# Nanobody variants against a Pseudomonadota thioredoxin domain-containing protein

Target, a thioredoxin domain-containing protein from Pseudomonadota: MVRMNTPEASLGFKAPPFSIEFGGSMYSLSSVAGPSGTLVMFICNHCPYVKQIVRQLSKDVKLMQERGIGVVAVMPNDVSSYPEDSPEKMADFAQEYGFSFPYIYDADQRIAASYGAVCTPDFFGFDRNLELQYRGQFIDLASGTHDLLDAMLEIAGGRKVSRKQKPSIGCSIKWK

Starting nanobody, numbered sequentially like the target: EVQLVESGGGLVQAGGSLRLSCVASGIIVSENQMAWYRQPPGNERDWVATIVEDKTFYADSVKGRFTVSRDNAKNTLYLQMNSLEPEDTATYYCWDYNNAIWGQGTLVTVSS

This is the structural model for those sequences.
């Protein structure tokens, strides 16, 4: 496990499409996208950076969804190296923290590769045109400001993200 | 300062091959997550291929025909394009995920 910071957001980056079968359902970018914007986030069960925020993340996402933001979480890790991240344990994790959004397994890692995800958690906030407007931390621990929530609410309102986007810090993705 | 400079684009007949190069400065290509994207005329920029920790990932539209690789001695990322089709016509961009930096692009035109 290697600690990694996310790079600066490449604003305007168009969300790569995906289509994946998981748990008997089909998930695609178009099926998860929202009318006011879309959050694609890379998380996993084992990472302490994810565990540190996941309760508040679940609550904040519900507020985003009330504003028309579509949300999907993607688990990108090689489960042979990290069995705590298995699909069965993903289901337990989602239930424990009350996820109101799909949590899908990127088994061939092409979602993570096409998005350029580097760690968990890694947050990609897209506007209604599926253009990247936010990539950064969930919360500013020093000020207590919910950077992701504030950014996604600005996006939902059709506004530019007004804050400087600070890196997310997480565990490096385990590539097969 | 990080710079990525693409080259090797040009006009090629369908069924032909072409190799694109992306020469990097200010980074070490072998240590970064690197990708190729392409922008067909009048269209959005599309993901083509990613290389990370020497693992490679490809869009369905190019899998089996394109190969991403790198040469550590030359600090260069490559895209080998075989069995080219007119639908592959685009400006091809090198991308460094670690620094969020694009190159300037190199135009590939595939004639029927």
């Amino acid at each position: 496990m290697v600690r990694m910071n996310t790079p600066e957001a490449s604003l305007g980056f168009k969300a790569p499409p995906f289509s994946i079968e998981f748990g008997g359902s089909m998930y695609s970018l178009s099926s998860v996208a929202g009318p006011s914007g879309t959050l694609v986030m890379f998380i996993c069960n084992h990472c302490p950076y994810v565990k540190q925020i996941v309760r508040q993340l679940s609550k904040d996402v519900k507020l985003m969804q009330e504003r028309g933001i579509g949300v999907v979480a993607v688990m990108p890790n090689d489960v042979s190296s990290y069995p705590e991240d298995s699909p069965e344990k993903m289901a337990d994790f989602a239930q424990e923290y009350g996820f109101s959004f799909p949590y899908i397994y990127d088994a061939d890692q092409r979602i993570a590769a096409s998005y350029g995800a580097v760690c968990t958690p890694d947050f990609f906030g897209f506007d209604r045109n599926l253009e990247l407007q936010y990539r950064g931390q969930f919360i500013d621990l020093a000020s207590g400001t919910h950077d992701l929530l504030d950014a996604m609410l600005e996006i939902a309102g059709g506004r530019k993200v007004s804050r400087k986007q600070k890196p997310s810090i997480g565990c490096s993705i385990k590539w097969k | 300062e990080v710079q990525l400079v693409e080259s090797g684009g040009g006009l090629v007949q369908a069924g032909g091959s072409l190799r694109l190069s992306c020469v990097a400065s200010g980074i070490i290509v072998s240590e970064n997550q690197m990708a190729w994207y392409r922008q067909p005329p009048g269209n959005e920029r599309d993901w083509v291929a990613t290389i990370v920790e020497d693992k490679t990932f490809y869009a369905d539209s190019v899998k089996g025909r394109f190969t991403v690789s790198r040469d550590n001695a030359k600090n260069t990322l490559y895209l080998q394009m075989n069995s080219l089709e007119p639908e592959d016509t685009a400006t091809y961009y090198c991308w460094d995920y670690n620094n969020a930096i694009w190159g300037q692009g190199t135009l590939v035109t595939v004639s029927s």

All structures and changes in binding described here were predicted, not measured.

## Q33D and N98Y

The binder's Gln33, in CDR1, grazed target Ala112, Ala113, Gly116, Ala117, Val118 and Trp175, while its Asn98, in CDR3, brushed target Pro7. From what the model said, the pair likely diminished binding greatly. No reliable complex emerged. A charged aspartate may have suited this nonpolar patch poorly, but the two edits were not separated.

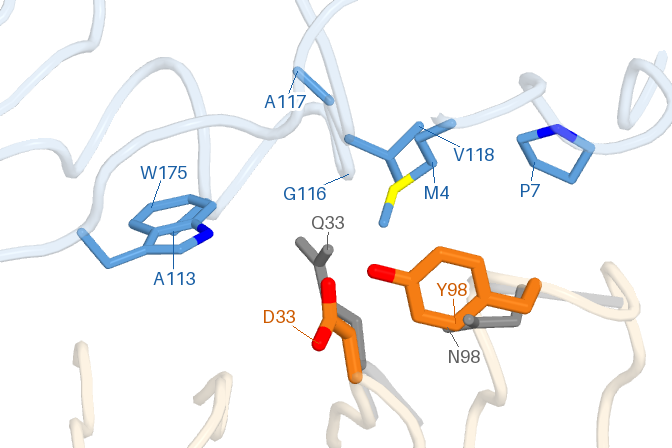
Q33D and N98Y near target Pro7, Val118 and Trp175, with old side chains gray, new ones orange and target residues blue. In every panel, a dashed line is a polar contact in that particular model; only those that persist from model to model count as bonds in the text.

## N98I

This edit changed only the binder's Asn98, beside target Pro7. Versus the parent, the variant was predicted to be about an equally good binder, and it was not kept. Ile98 skimmed target Pro7 and Val118, and binder Tyr97 gained contact with target Ser114. Position 98 seemed too peripheral for an aliphatic side chain to add much.

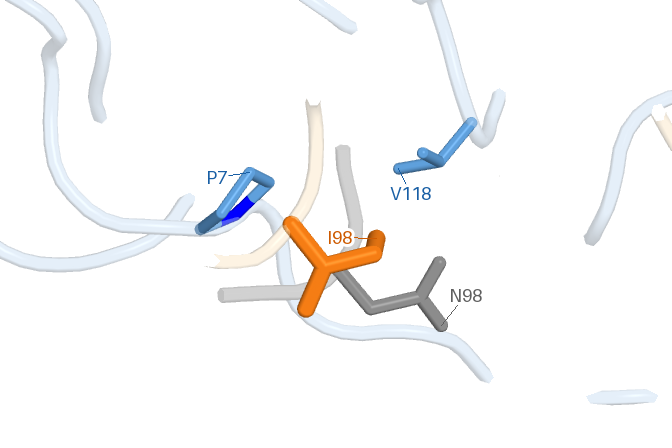
N98I with target Pro7 and Val118.

## F57Q

The binder's Phe57, in CDR2, lay against target Gln109, Ala113 and Trp175. Taken on its own, F57Q appeared to disfavor predicted binding strongly. The variant could not be placed with confidence. A flexible amide probably could not replace the ring's broad nonpolar face.

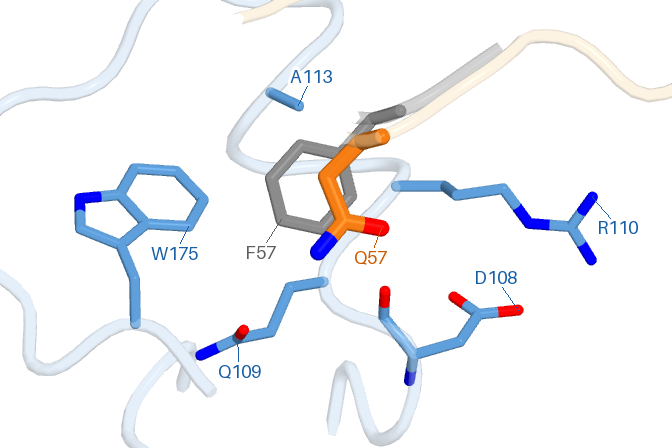
F57Q with target Gln109, Ala113 and Trp175.

## T50M and E53H

In the binder's CDR2, Thr50 rested on target Ala113 and hydrogen-bonded to its backbone, while Glu53 just reached target Trp175. Against the target, the variant performed far worse than the parent in the prediction. Its placement was uncertain. Methionine is longer and lacks a hydroxyl, so it may have crowded Ala113, although E53H could also have contributed.

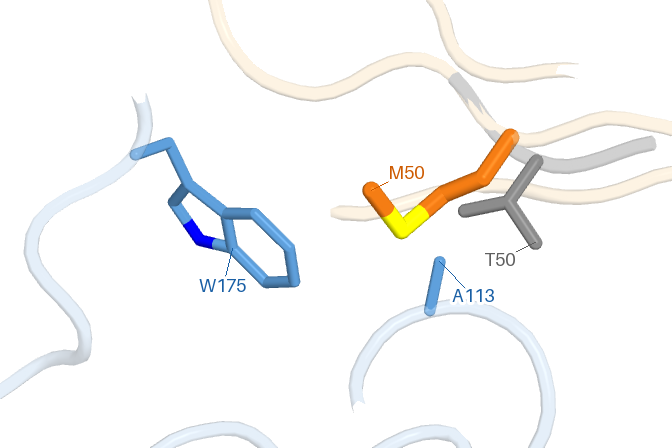
T50M with target Ala113 and Trp175.

## F57T and Y97M

This variant replaced the binder's Phe57, again, and its CDR3 Tyr97, which lay on target Tyr115 and Gly116 and hydrogen-bonded to the Ala113 backbone. The model said the pair severely weakened the interface. It found no dependable arrangement. Two aromatic contacts had been removed together, and either loss might have sufficed.

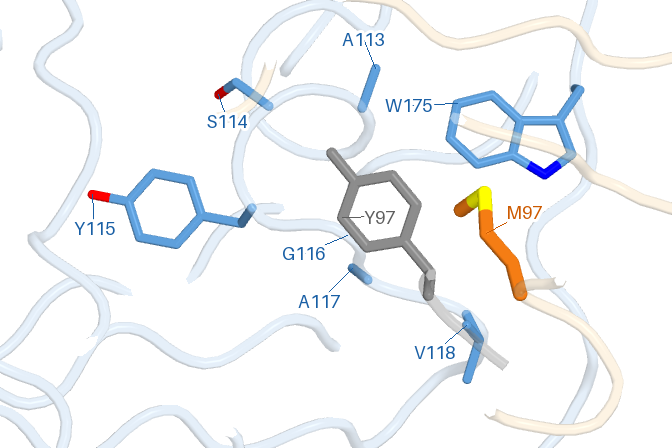
Y97M with target Ala113, Tyr115 and Gly116.

## Y58K

The binder's Tyr58, in CDR2, hydrogen-bonded through its backbone to target Arg110. Y58K appeared to have almost no effect on computed binding and was not kept. Lys58 only grazed Arg110, while binder Lys55 gained contact with target Trp175. The tyrosine ring was probably dispensable.

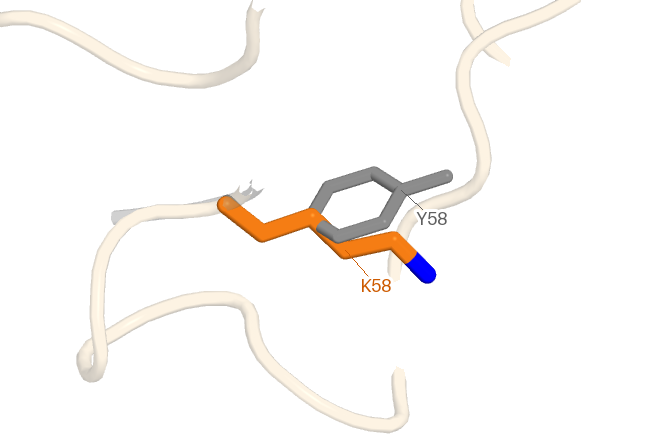
Y58K, with no target residue near enough to be drawn.

## Q33P and N98Q

These edits revisited the binder's Gln33, near target Gly116 and Trp175, and its Asn98, near target Pro7. From what the model said, they likely diminished binding. Pro33 made no lasting target contact, and Gln98 brushed target Asn5 and Pro7. Proline may have been too short to reach the patch, or may have strained CDR1.

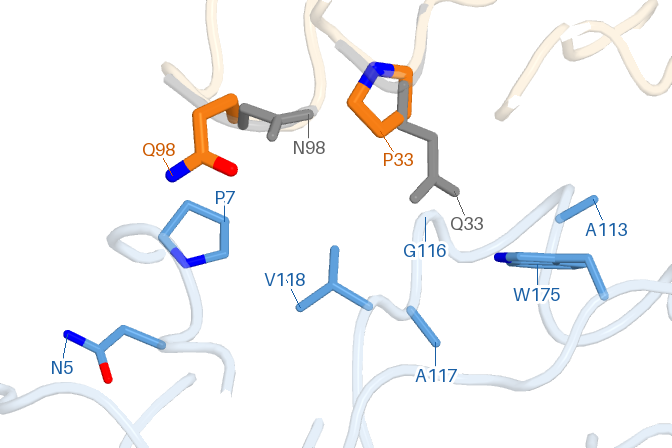
Q33P and N98Q with target Asn5, Pro7, Gly116 and Trp175.

## F57G

This edit removed the binder's Phe57 side chain from between target Gln109, Ala113 and Trp175. Versus the parent, the variant was probably a much weaker binder in the model. No trustworthy complex formed. Glycine presumably left the ring's space empty and loosened the strand.

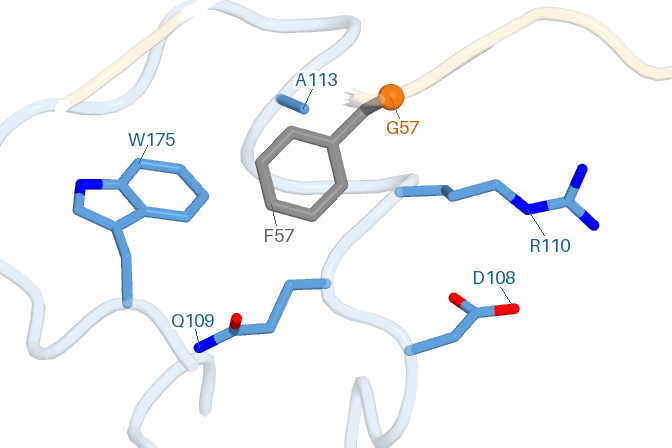
F57G laid onto the parent's pose, with target Gln109, Ala113 and Trp175.

## Q33P

Proline replaced the binder's lightly contacting Gln33, this time with Asn98 unchanged. Taken on its own, Q33P appeared to disfavor modelled binding strongly. Pro33 again had no consistent partner on the target. The loss exceeded that of Q33P with N98Q, hinting that Gln98 had offset some harm, though its faint contacts did not explain how.

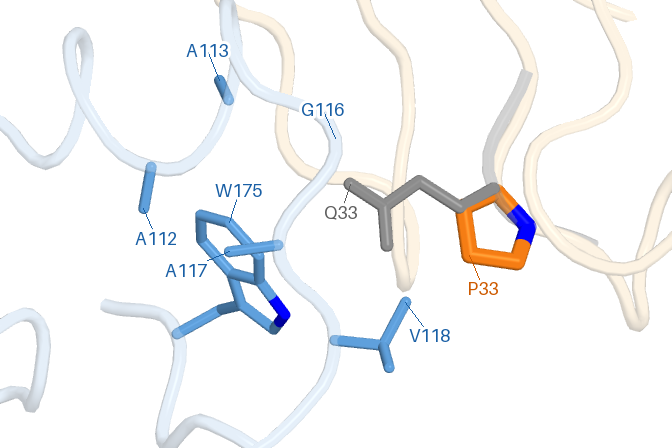
Q33P with target Ala113, Gly116, Val118 and Trp175.

## Q33S and K55R

The binder's Gln33 was changed along with its CDR2 Lys55, which lay against the target's terminal Lys176 and hydrogen-bonded to its backbone. The variant was predicted to perform far worse than the parent. Its position on the target was unresolved. Serine may have underfilled the nonpolar patch, or arginine may have fitted poorly beside Lys176.

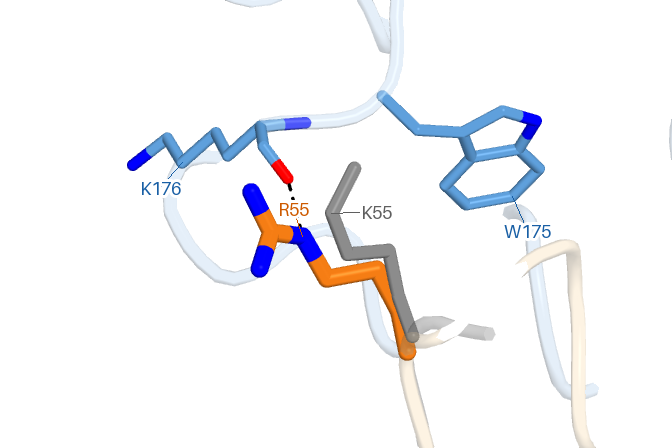
K55R with target Trp175 and Lys176.

## Q33F and N98Q

The binder's Gln33, at the nonpolar patch, became aromatic, and its Asn98, by target Pro7, was lengthened. The model said the pair strengthened the interface, and this variant became the parent.

Phe33 settled against target Gly116, Val118 and Trp175, whereas Gln98 still only brushed Pro7. Binder Tyr97 gained contact with target Ser114, and binder Lys55 lost its hydrogen bond to target Lys176. A flat ring could plausibly cover the surface that glycine leaves open, but Phe33 was not tested without Gln98, so the credit stayed with the pair.

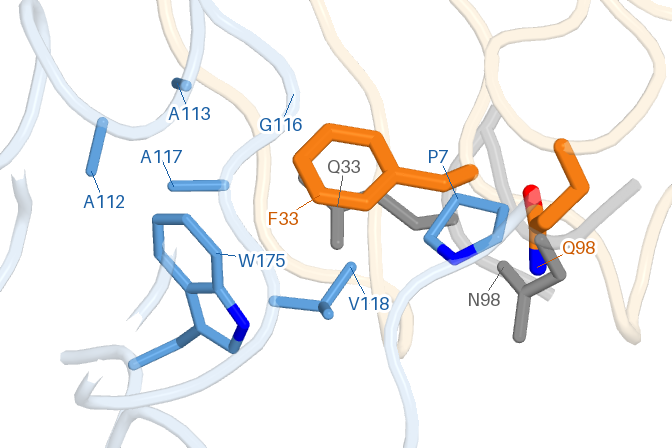
Q33F and N98Q with target Pro7, Gly116, Val118 and Trp175.

## F57L

In the new parent, leucine replaced the binder's Phe57, the partner of target Gln109, Ala113 and Trp175. F57L appeared to impair predicted binding severely. Once more, no credible complex was obtained. With glutamine, glycine and leucine each disfavored alone, the site seemed to need the ring's size and flatness as well as its hydrophobicity.

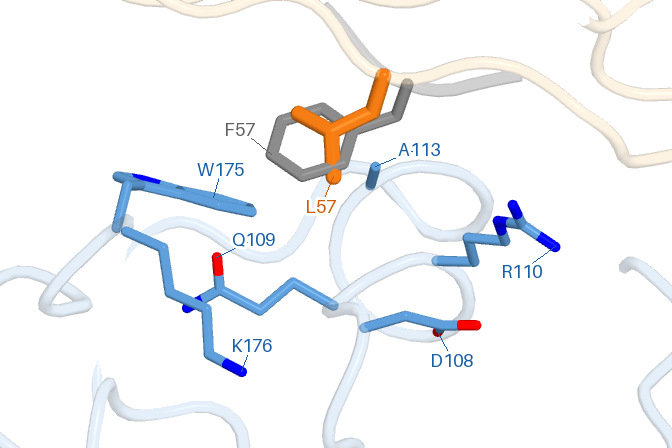
F57L with target Gln109, Ala113 and Trp175.

## A59S and Y97F

The binder's Ala59, in CDR2, skimmed target Arg110. Its Tyr97 now contacted target Phe13, Ser114, Tyr115 and Gly116, and hydrogen-bonded to the Ala113 and Ser114 backbones. From what the model said, the pair likely had little effect on binding, and the parent was retained.

Ser59 remained marginal. Phe97 lost both hydrogen bonds but stayed against Phe13, Tyr115 and Gly116, suggesting that the ring mattered more than the hydroxyl.

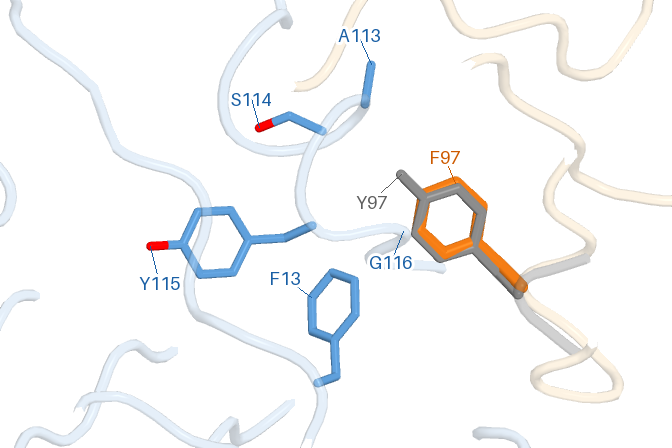
Y97F with target Phe13, Ala113, Ser114, Tyr115 and Gly116.

## F33L and Y58K

The binder's Phe33 covered target Gly116, Val118 and Trp175, and its Tyr58 backbone bonded to target Arg110. Versus the parent, the variant was predicted to be the weaker binder. Leu33 kept only Gly116 and Lys58 merely grazed Arg110, although binder Trp47 gained contact with target Ala113. Since Y58K had been neutral in the earlier parent, leucine's shorter reach was the likelier cause.

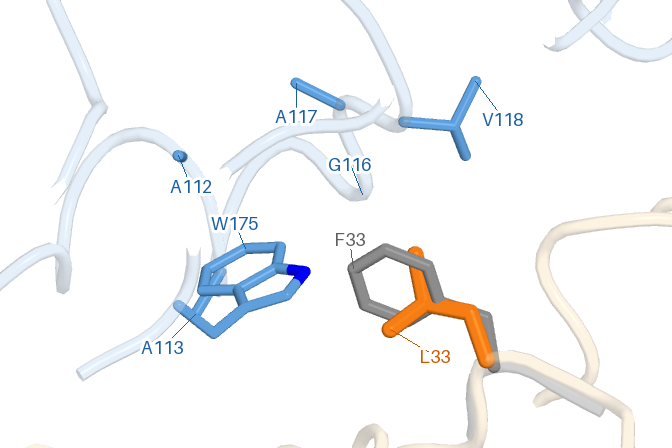
F33L with target Gly116, Val118 and Trp175.

## T50S

The binder's Thr50 sat on target Ala113, hydrogen-bonded to its backbone. Taken on its own, T50S appeared to favor computed binding, and it was carried forward. Ser50 preserved both interactions. Binder Trp47 gained contact with Ala113, while binder Phe33 lost target Val118. Removing a methyl group while keeping the hydroxyl may have let the target helix sit more snugly.

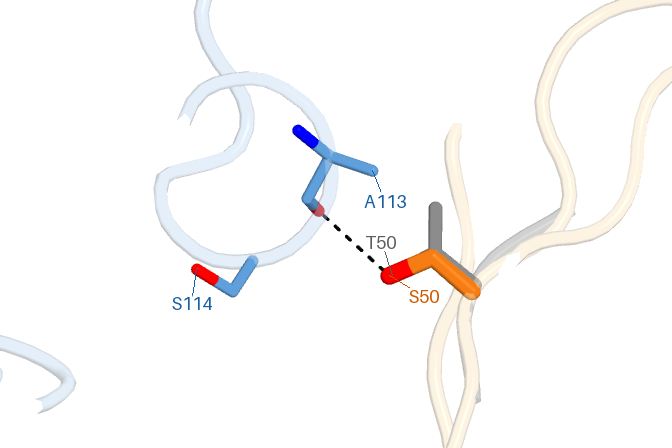
T50S with target Ala113 and Ser114.

## W95L and N99R

In the binder's CDR3, Trp95 leaned on target Ser10 and Phe13, whereas Asn99 had no regular target contact. Against the target, the variant performed better than the parent in the model, and both edits were kept.

Neither Leu95 nor Arg99 touched the target consistently, but binder Tyr37 regained a contact with Phe13 seen in the starting design. The smaller leucine may have made room, though the contacts did not clearly explain the gain and neither edit was isolated.

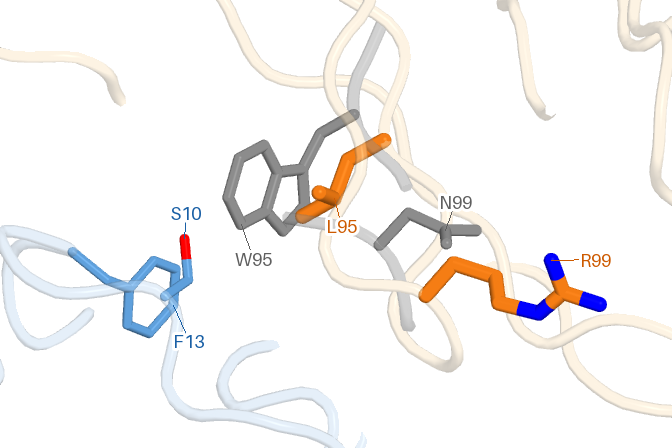
W95L and N99R with target Ser10 and Phe13.

## The final design

The best design overall carried Q33F, T50S, W95L, N98Q and N99R. It was predicted to bind far better than the starting nanobody, with a confidently modelled interface.

Final sequence: EVQLVESGGGLVQAGGSLRLSCVASGIIVSENFMAWYRQPPGNERDWVASIVEDKTFYADSVKGRFTVSRDNAKNTLYLQMNSLEPEDTATYYCLDYQRAIWGQGTLVTVSS

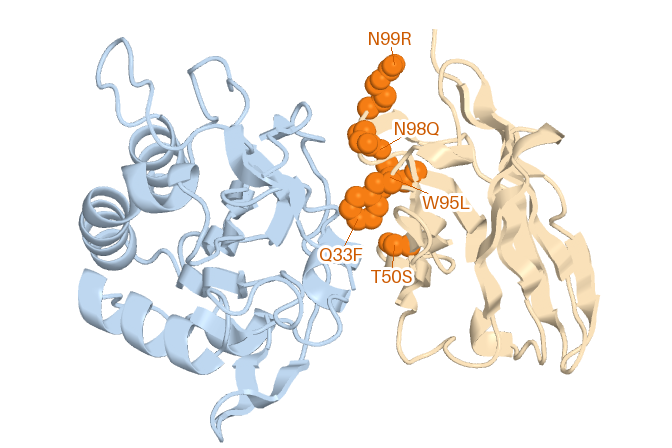
The final complex, with the target pale blue, the binder pale orange and side chains that differ from the start as orange spheres.

## What the predictions favored against this target

The interface centered on the target's Arg110 to Tyr115 helix and nearby Gly116 and Trp175. The predictions favored aromatic binder residues here: Phe57 against Gln109, Ala113 and Trp175; Phe33 over Ala113, Gly116 and Trp175; and tyrosine or phenylalanine at 97 against Tyr115 and Gly116. At binder position 50, they favored a small hydroxyl side chain bonding to the Ala113 backbone, serine over threonine.

The binder's framework supplied further contacts that no edit tested. Trp47 lay along the helix, Tyr37 and Trp102 met target Phe13, and Glu44 and Asp60 formed salt bridges with target Lys14 and Arg110, respectively. Binder positions 58 and 98 tolerated some change, and 95 did not need tryptophan, at least alongside Arg99.

The clearest things to avoid were losing the ring at binder position 57 and placing proline at 33. Aspartate, serine or leucine at 33, methionine at 50 or 97, histidine at 53 and arginine at 55 were also suspect, but each was disfavored only as part of a pair.